Mutations of a nanobody modelled against a plant L-dopachrome isomerase

The target was an L-dopachrome isomerase from land plants (Embryophyta), possibly a single domain of the protein.

Target sequence: MPTLNLYTNVPVDTVVASDILKDATKAVAKIIGKPESYVMILLNGSVPIAFAGTEAPAAYGELISIGGLGPSVNGKLSSTIAEILETKLSIDCSRFYIKFYDVQRSFFGFNGSTF

Starting nanobody (VHH): QVQLVESGGGLVQTGGSLRLSCAASGRTEDIWATGWFRQAPGKEREFVSSIILLTDITFYANSVKGRFTISRDNAKNTVYLQMNSLKAEDTAVYYCAAFVFGRSGIYRPDRYDYWGQGTQVTVSS

Predicted complex (target, then binder):
């Protein structure tokens, strides 16, 4: 149920994408304290993005979870995801936004129902 | 209060291998990431590798990627740097450093709060 949706204007090849997906899955599961089997990561490359009036490398993320979020956890998630994007895609952390969403079980669908 | 002690440095021939160890003591529960830096004479301290202890996610400088592997033994509070296929340009003092969480920047020496004494690695032909 933790879901991370990432967008970047950087092109991402298949090998780099697979590496990012693996590291992001570990990070989200471990930091939130939920099984990797419930984690979904979406990585959207080559999306037009302007930040501060320029199209230099940038990224935007949304992380949705049924609980397990808060100031400390959110800080660790923001920092770790920023490090992954910087190392793999050369995106400066000052050009990355991430939003965190704490949702109720009934607002999150899975397996033909809700949680 | 975290103390870091490196070991495992020495003299090795080109193409050889060494394994560095970084033993941590004190308030080790405060450590977010442990990293390795190196400094050759007349040069600035440069990033080599780091591991985020909570997640085991690893990071490498481009110059060492594929040749060096960072790992840890949680039971011993010890982080290792396995250095293979060593080259003359790998000659340096290698420092272990610990990063208490505050912000991103695992590549930056100024973000690390605790440092070991360093261990010399010399690669000869």
């Amino acid at each position: 149920m933790p879901t991370l949706n990432l967008y970047t204007n950087v092109p991402v090849d298949t090998v780099v994408a697979s590496d990012i997906l693996k590291d992001a899955t570990k990070a989200v599961a471990k930091i939130i304290g939920k099984p990797e089997s419930y984690v979904m990561i979406l990585l959207n490359g080559s999306v037009p993005i302007a930040f501060a009036g320029t199209e230099a490398p940038a990224a935007y993320g949304e992380l949705i979870s049924i609980g397990g979020l808060g100031p400390s956890v959110n800080g660790k998630l923001s920092s770790t995801i920023a490090e992954i994007l910087e190392t793999k895609l050369s995106i400066d952390c000052s050009r990355f936004y991430i939003k965190f969403y704490d949702v109720q079980r009934s607002f999150f669908g899975f397996n033909g129902s809700t949680f | 209060q975290v103390q870091l002690v490196e070991s495992g440095g020495g003299l090795v021939q080109t193409g050889g291998s060494l394994r560095l160890s970084c033993a941590a003591s004190g308030r080790t529960e405060d450590i977010w990431a442990t990293g390795w830096f190196r400094q050759a004479p007349g040069k600035e301290r440069e990033f080599v590798s780091s591991i985020i202890l909570l997640t085991d996610i690893t990071f490498y400088a481009n110059s060492v990627k594929g040749r060096f592997t960072i790992s840890r033994d949680n039971a011993k509070n010890t982080v290792y740097l396995q250095m293979n296929s060593l080259k003359a340009e790998d000659t340096a003092v290698y420092y272990c450093a610990a990063f208490v969480f505050g912000r991103s920047g695992i590549y930056r020496p100024d973000r690390y709060d605790y440092w070991g004494q360093g261990t010399q690695v010399t690669v000869s032909s």

The site comprised two helical stretches of the target, D23 to I31 and G75 to T87, and the nearby loop residue C93. Numbering ran sequentially along each chain, without an antibody scheme. All structures were computer models, and binding effects were predicted from them rather than measured. Every mutation was in the nanobody, and each mutant was built on and compared with the current lead, initially the starting design.

S104V replaced a CDR3 serine that rested against target E83. The predicted binding outlook was positive. Valine kept that contact and also reached target S79, A82 and C93, suggesting that a nonpolar side chain filled this patch between helix and loop better than a small hydroxyl. This mutant became the current lead.

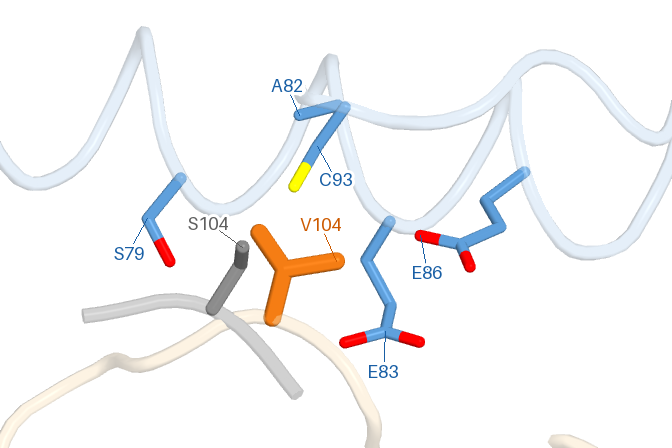
S104V near target S79, A82, E83, E86 and C93, with the old side chain gray, the new one orange and target residues blue. Only one of the repeated predictions is pictured each time, with dashes for its possible hydrogen bonds; the text goes by what most predictions agree on, which may be fewer bonds.

V104I/G105S altered that valine and the adjacent glycine, whose backbone hydrogen-bonded to target E83. Placed in the current lead, the pair shifted predicted binding unfavorably. S105 kept the backbone bond and added a hydrogen bond to target E86, but I104 touched only C93. Lost packing against the helix may have outweighed the added bond.

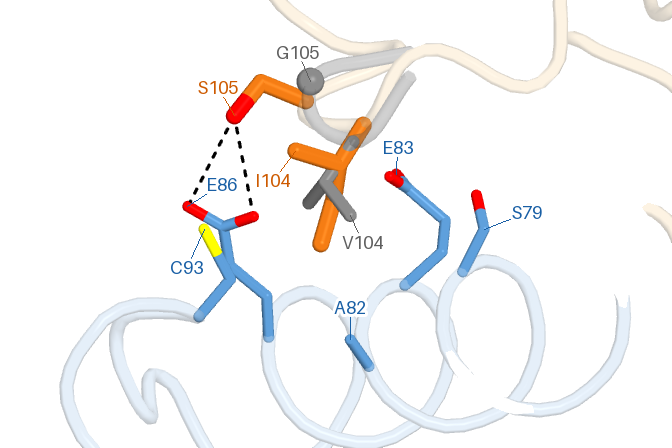
V104I/G105S with target S79, A82, E83, E86 and C93.

I52P/T55L changed two CDR2 residues: I52 grazed target T80, and T55 lay against A27, K30 and I31. Checked in silico, this looked like a large downgrade, and no reliable complex emerged. Proline might have distorted the loop, or leucine crowded the helix, but the effects could not be separated.

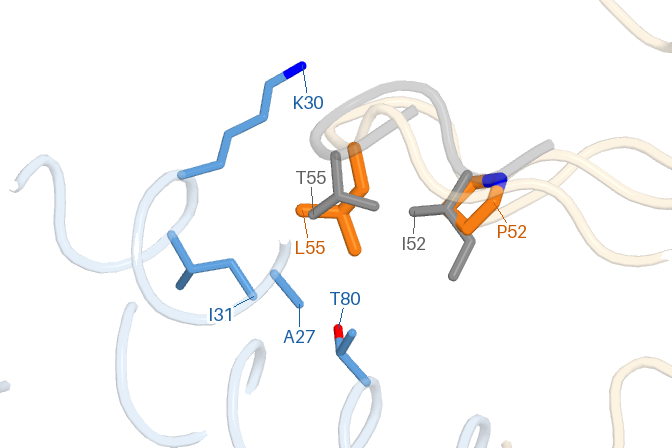
I52P/T55L with target A27, K30, I31 and T80.

F59L replaced the CDR2 phenylalanine lying against target E83 and T87. The predicted outlook was strongly negative, and the nanobody could not be placed with confidence. Leucine is also hydrophobic, so the size and flat shape of the ring probably mattered.

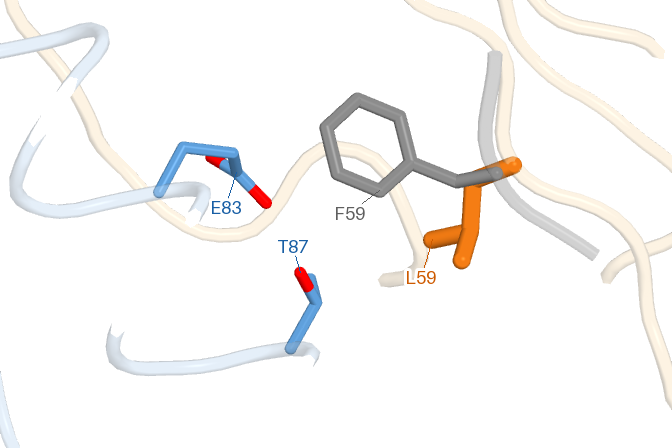
F59L with target E83 and T87.

I106K changed a CDR3 residue that both leaned on target E83 and hydrogen-bonded to it through the backbone. In the current lead, it shifted computed binding very unfavorably and left no dependable model of the complex. Despite the nearby acid, a long, charged side chain seemed a poor substitute for a branched, nonpolar one.

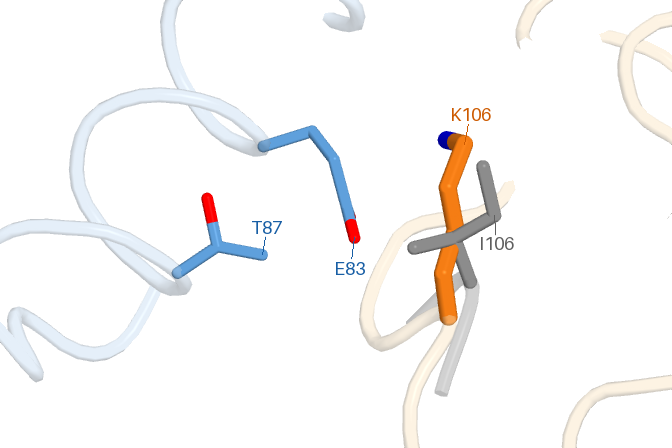
I106K with target E83 and T87.

L54K replaced a CDR2 leucine that, in the current lead, only brushed target K30, I31 and K76. In silico, it looked like a downgrade. The lysine retained just a faint contact with K30, although nanobody D56 gained a salt bridge to that residue. A positive charge near the target's lysines was plausibly unwelcome.

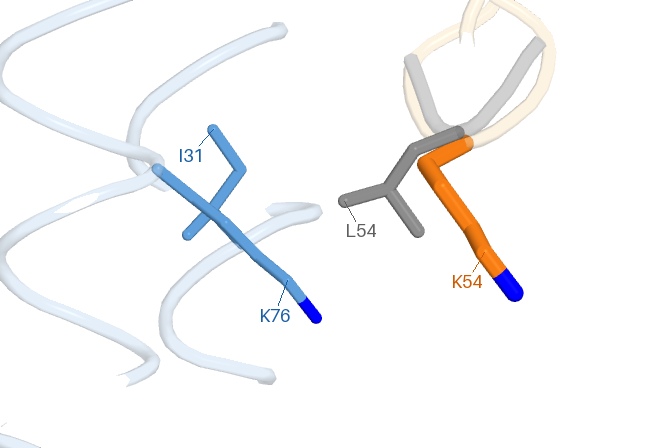
L54K with target I31 and K76.

D56Y/V104Y changed a CDR2 aspartate in marginal contact with target K26 and the valine touching S79, A82, E83 and C93. The predicted outlook was about neutral, and the lead was retained. Y56 remained marginal, while Y104 gave up S79 but hydrogen-bonded to E86. Nanobody W32 and L54 also settled against target I31. Position 104 could apparently accommodate a ring, with gains and losses perhaps cancelling.

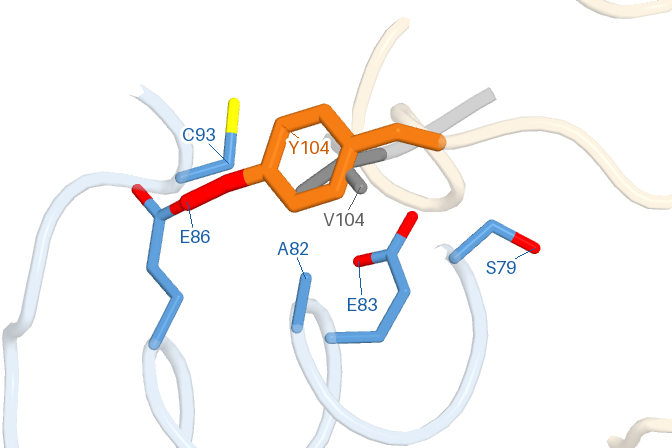
V104Y with target S79, A82, E83, E86 and C93.

F99R/I106V changed two CDR3 residues, of which F99 had no stable target contact and I106 engaged E83. Together they shifted predicted binding very favorably. R99 formed a salt bridge with E83, and V106 preserved the isoleucine's packing and backbone bond. Nanobody F101 gained contact with target S79, and Y107 with T87. The new charge pair was an attractive explanation, although neither mutation was tested alone. Both were carried forward with S104V as the current lead.

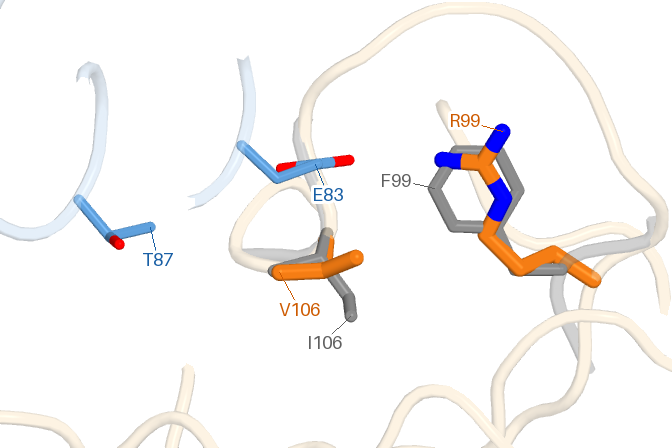
F99R/I106V with target E83 and T87.

I52F/F101I replaced the isoleucine skimming target T80 and the CDR3 phenylalanine resting on K76 and S79. The modelled result was a large downgrade. F52 pressed against T80 and E83, and nanobody V104 reached E86, but I101 made no lasting contact and nanobody Y107 lost its hydrogen bond and packing with E86. Removing the ring at 101 or adding bulk at 52 could have unsettled CDR3.

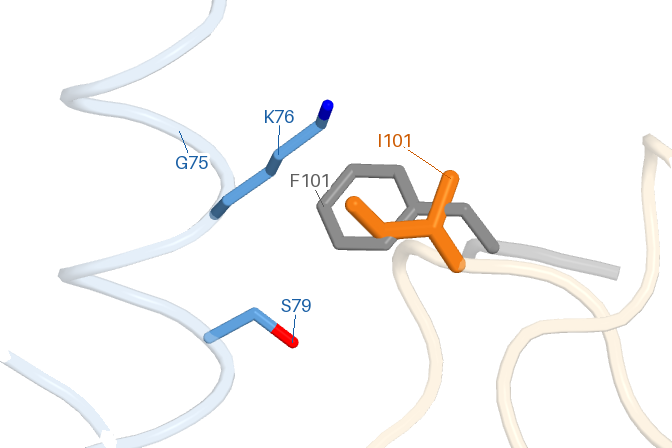
F101I with target G75, K76 and S79.

T55D replaced the threonine that now touched target A27 and I31. The predicted outlook was strongly negative, with no convincing binding arrangement. A carboxylate on this nonpolar patch would probably have had to shed water with little in return.

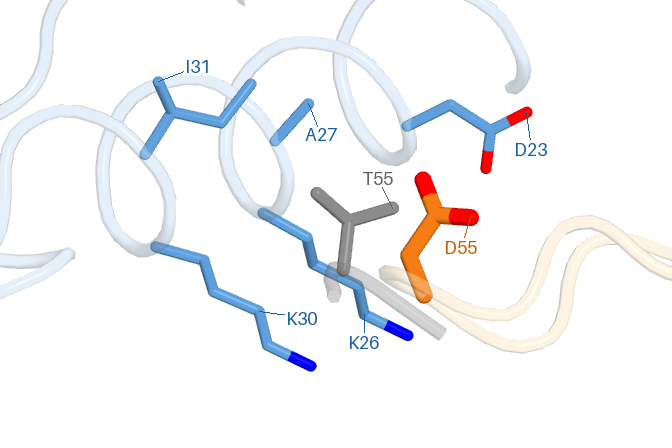
T55D with target D23, K26, A27, K30 and I31.

F59Y/F101Y added hydroxyls to the rings contacting target E83 and T87 (F59) and K76 and S79 (F101). This shifted computed binding very unfavorably. Y59 kept its partners, but Y101 had no consistent contact. Nanobody I57 left target K26 and A27, while W32 gained S79 and L54 gained I31 and K76. The interface seemed to have rearranged, though either hydroxyl could have been responsible.

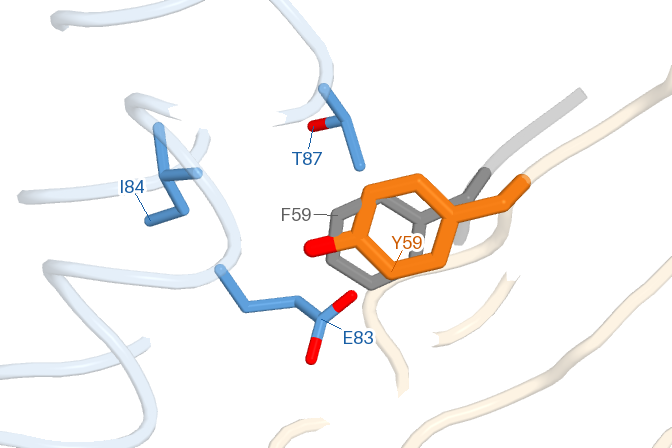
F59Y with target E83, I84 and T87.

V100L/Y107M changed a CDR3 valine without regular target contact and the tyrosine that touched E86 and T87 and hydrogen-bonded to E86. In silico, the pair made little difference and was not kept. L100 stayed off the target, M107 retained only T87, and nanobody F101 gained target G75. The tyrosine's bond to E86 thus appeared dispensable in this combination.

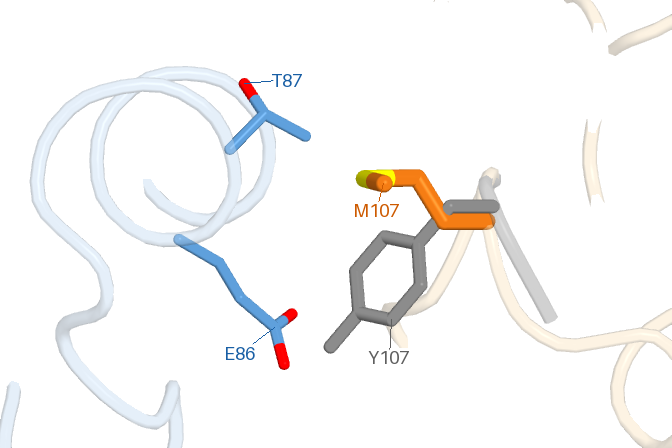
Y107M with target E86 and T87.

G105R put a long, basic side chain on the glycine whose backbone bonded to target E83. The predicted outlook was strongly negative. Arginine formed a salt bridge with target D92, and nanobody F101 reached G75, but the backbone bond disappeared. Nanobody V104 also lost S79 and A82, and I57 lost K26. The added side chain probably displaced the loop from the helix.

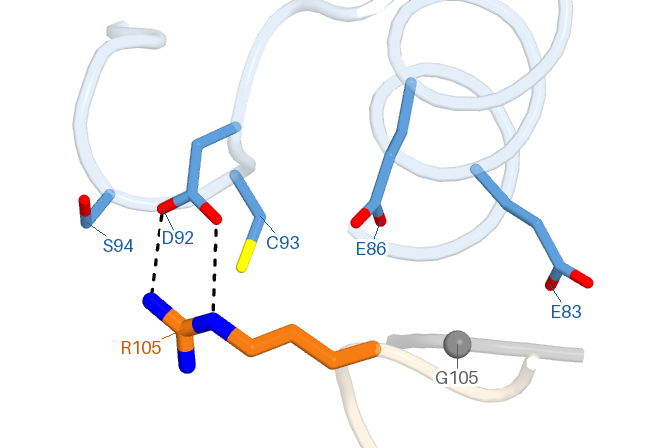
G105R with target E83, E86, D92, C93 and S94.

R99G/F101M removed the arginine paired with target E83 and the ring against K76 and S79. In the current lead, these mutations shifted predicted binding very unfavorably, and the model found no settled orientation. Losing the charge pair, the aromatic packing or both could have explained this.

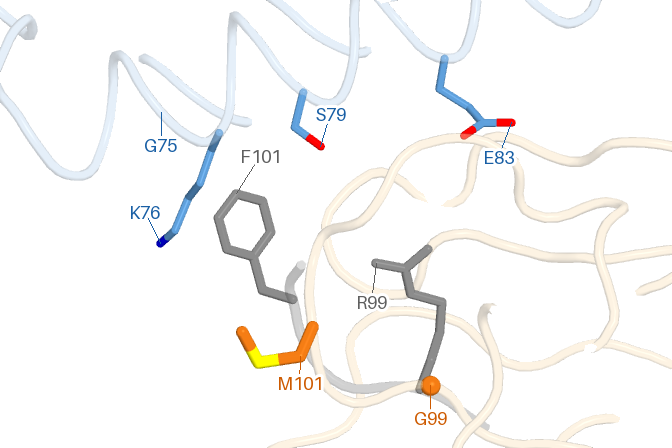
R99G/F101M with target G75, K76, S79 and E83.

R99Y/V104K replaced the same arginine and the valine seated among target S79, A82, E83 and C93. Checked in silico, it was a large downgrade that yielded no trustworthy complex. Tyrosine could not form the salt bridge, and a lysine at 104 evidently did not compensate, perhaps because it brought charge into a packing position.

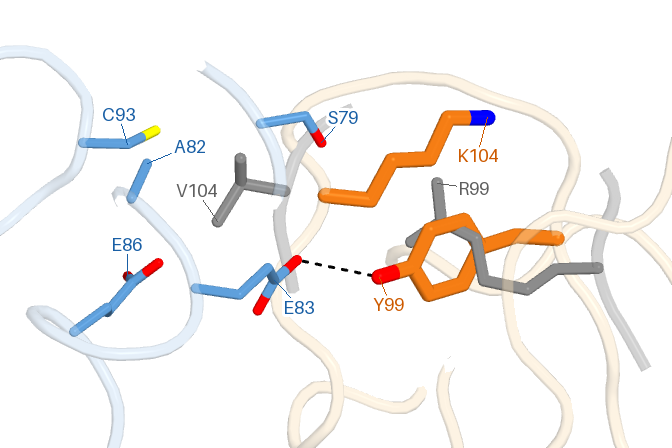
R99Y/V104K with target S79, A82, E83, E86 and C93.

F101N exchanged the ring on target K76 and S79 for a small amide. The predicted outlook was strongly negative. N101 held no persistent contact, nanobody V104 lost S79, and Y107 lost T87. A new backbone hydrogen bond from nanobody G102 to S79 and contact between V104 and E86 did not make up for this. This single mutation suggested that phenylalanine helped seat CDR3, consistent with isoleucine and tyrosine also losing contact there.

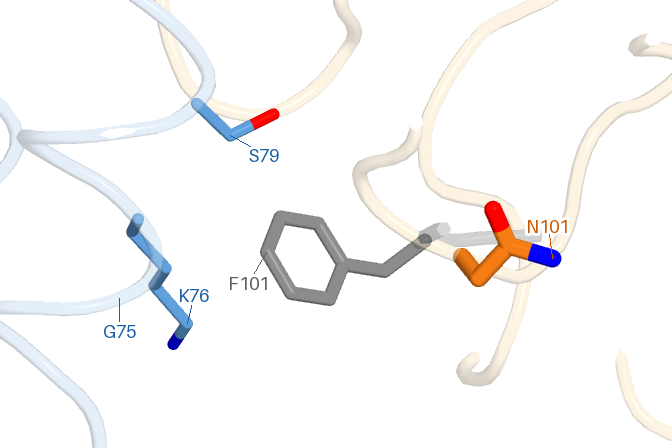
F101N with target G75, K76 and S79.

G105I introduced a branched side chain at the glycine bonded to target E83. It shifted computed binding very unfavorably, and the nanobody's placement became uncertain. As with arginine, the loop may have lacked room for a side chain or needed a backbone shape that glycine adopts most easily.

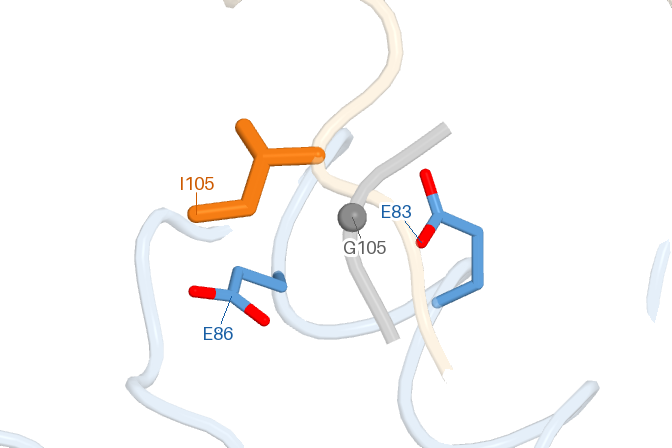
G105I with target E83 and E86.

W32M/G105L replaced the CDR1 tryptophan lying against target K76 and the same glycine. In silico, this looked like a large downgrade, without a credible docked structure. Bulk at 105 might have sufficed, given the earlier mutants, so the tryptophan's importance remained unresolved.

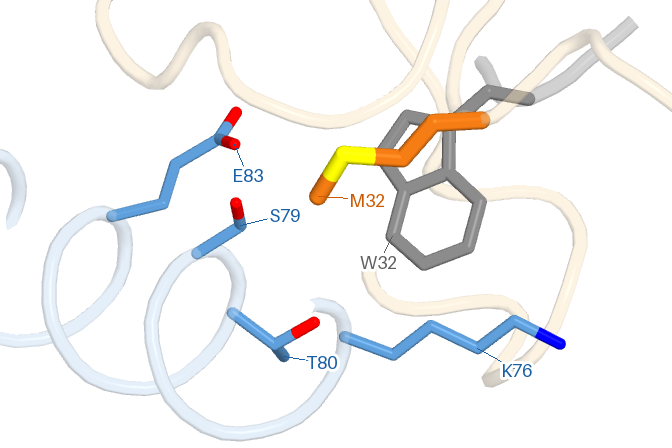
W32M with target K76, S79, T80 and E83.

L54D/V104F changed the leucine loosely contacting target K30, I31 and K76 and the valine on S79, A82, E83 and C93. The predicted outlook was strongly negative. D54 formed a salt bridge with K76 and nanobody F101 gained G75, but F104 lacked the E83 contact, I57 lost K26 and Y107 lost T87. Since tyrosine had been tolerated at 104 in an earlier lead and lysine at 54 had not, charge at 54 was a plausible, unproven cause.

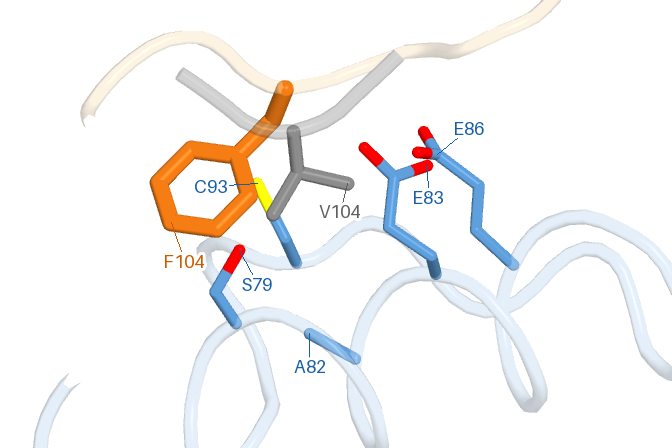
V104F with target S79, A82, E83, E86 and C93.

The best design overall was F99R/S104V/I106V, which had a confidently modelled interface and was predicted to bind far better than the starting nanobody.

Final sequence: QVQLVESGGGLVQTGGSLRLSCAASGRTEDIWATGWFRQAPGKEREFVSSIILLTDITFYANSVKGRFTISRDNAKNTVYLQMNSLKAEDTAVYYCAARVFGRVGVYRPDRYDYWGQGTQVTVSS

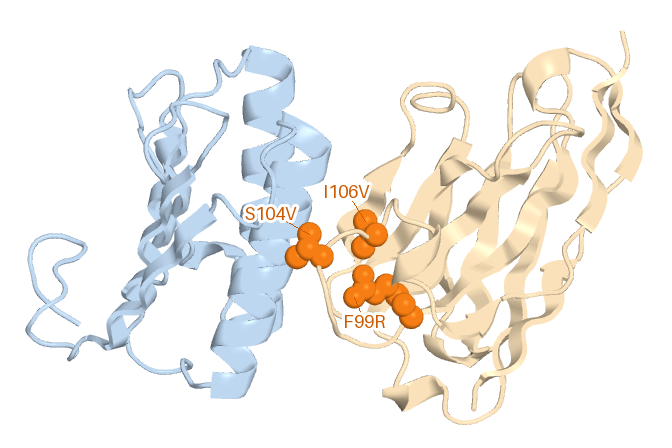
The final complex, with the target pale blue, the nanobody pale orange and side chains differing from the start shown as orange spheres.

The predictions favored a binder organized around target E83, with a salt bridge from nanobody R99, backbone hydrogen bonds from G105 and V106, and packing from F59, V104 and V106. They favored glycine at 105, a branched nonpolar residue at 106, valine over serine at 104, and phenylalanine at both 59 and 101, the latter against target K76 and S79. On the other helix, small, uncharged T55 covered target A27 and I31, supported by nanobody I57 and a backbone bond from D56 to K26. Nanobody W32 also contacted K76, while positions 100 and 107 appeared more tolerant.

The predictions disfavored charge at 54, 106 or 55, bulk at 105, and replacement of the rings at 59 and 101. New salt bridges to target K30, K76 or D92 brought no predicted benefit in mutants that also gave up existing contacts.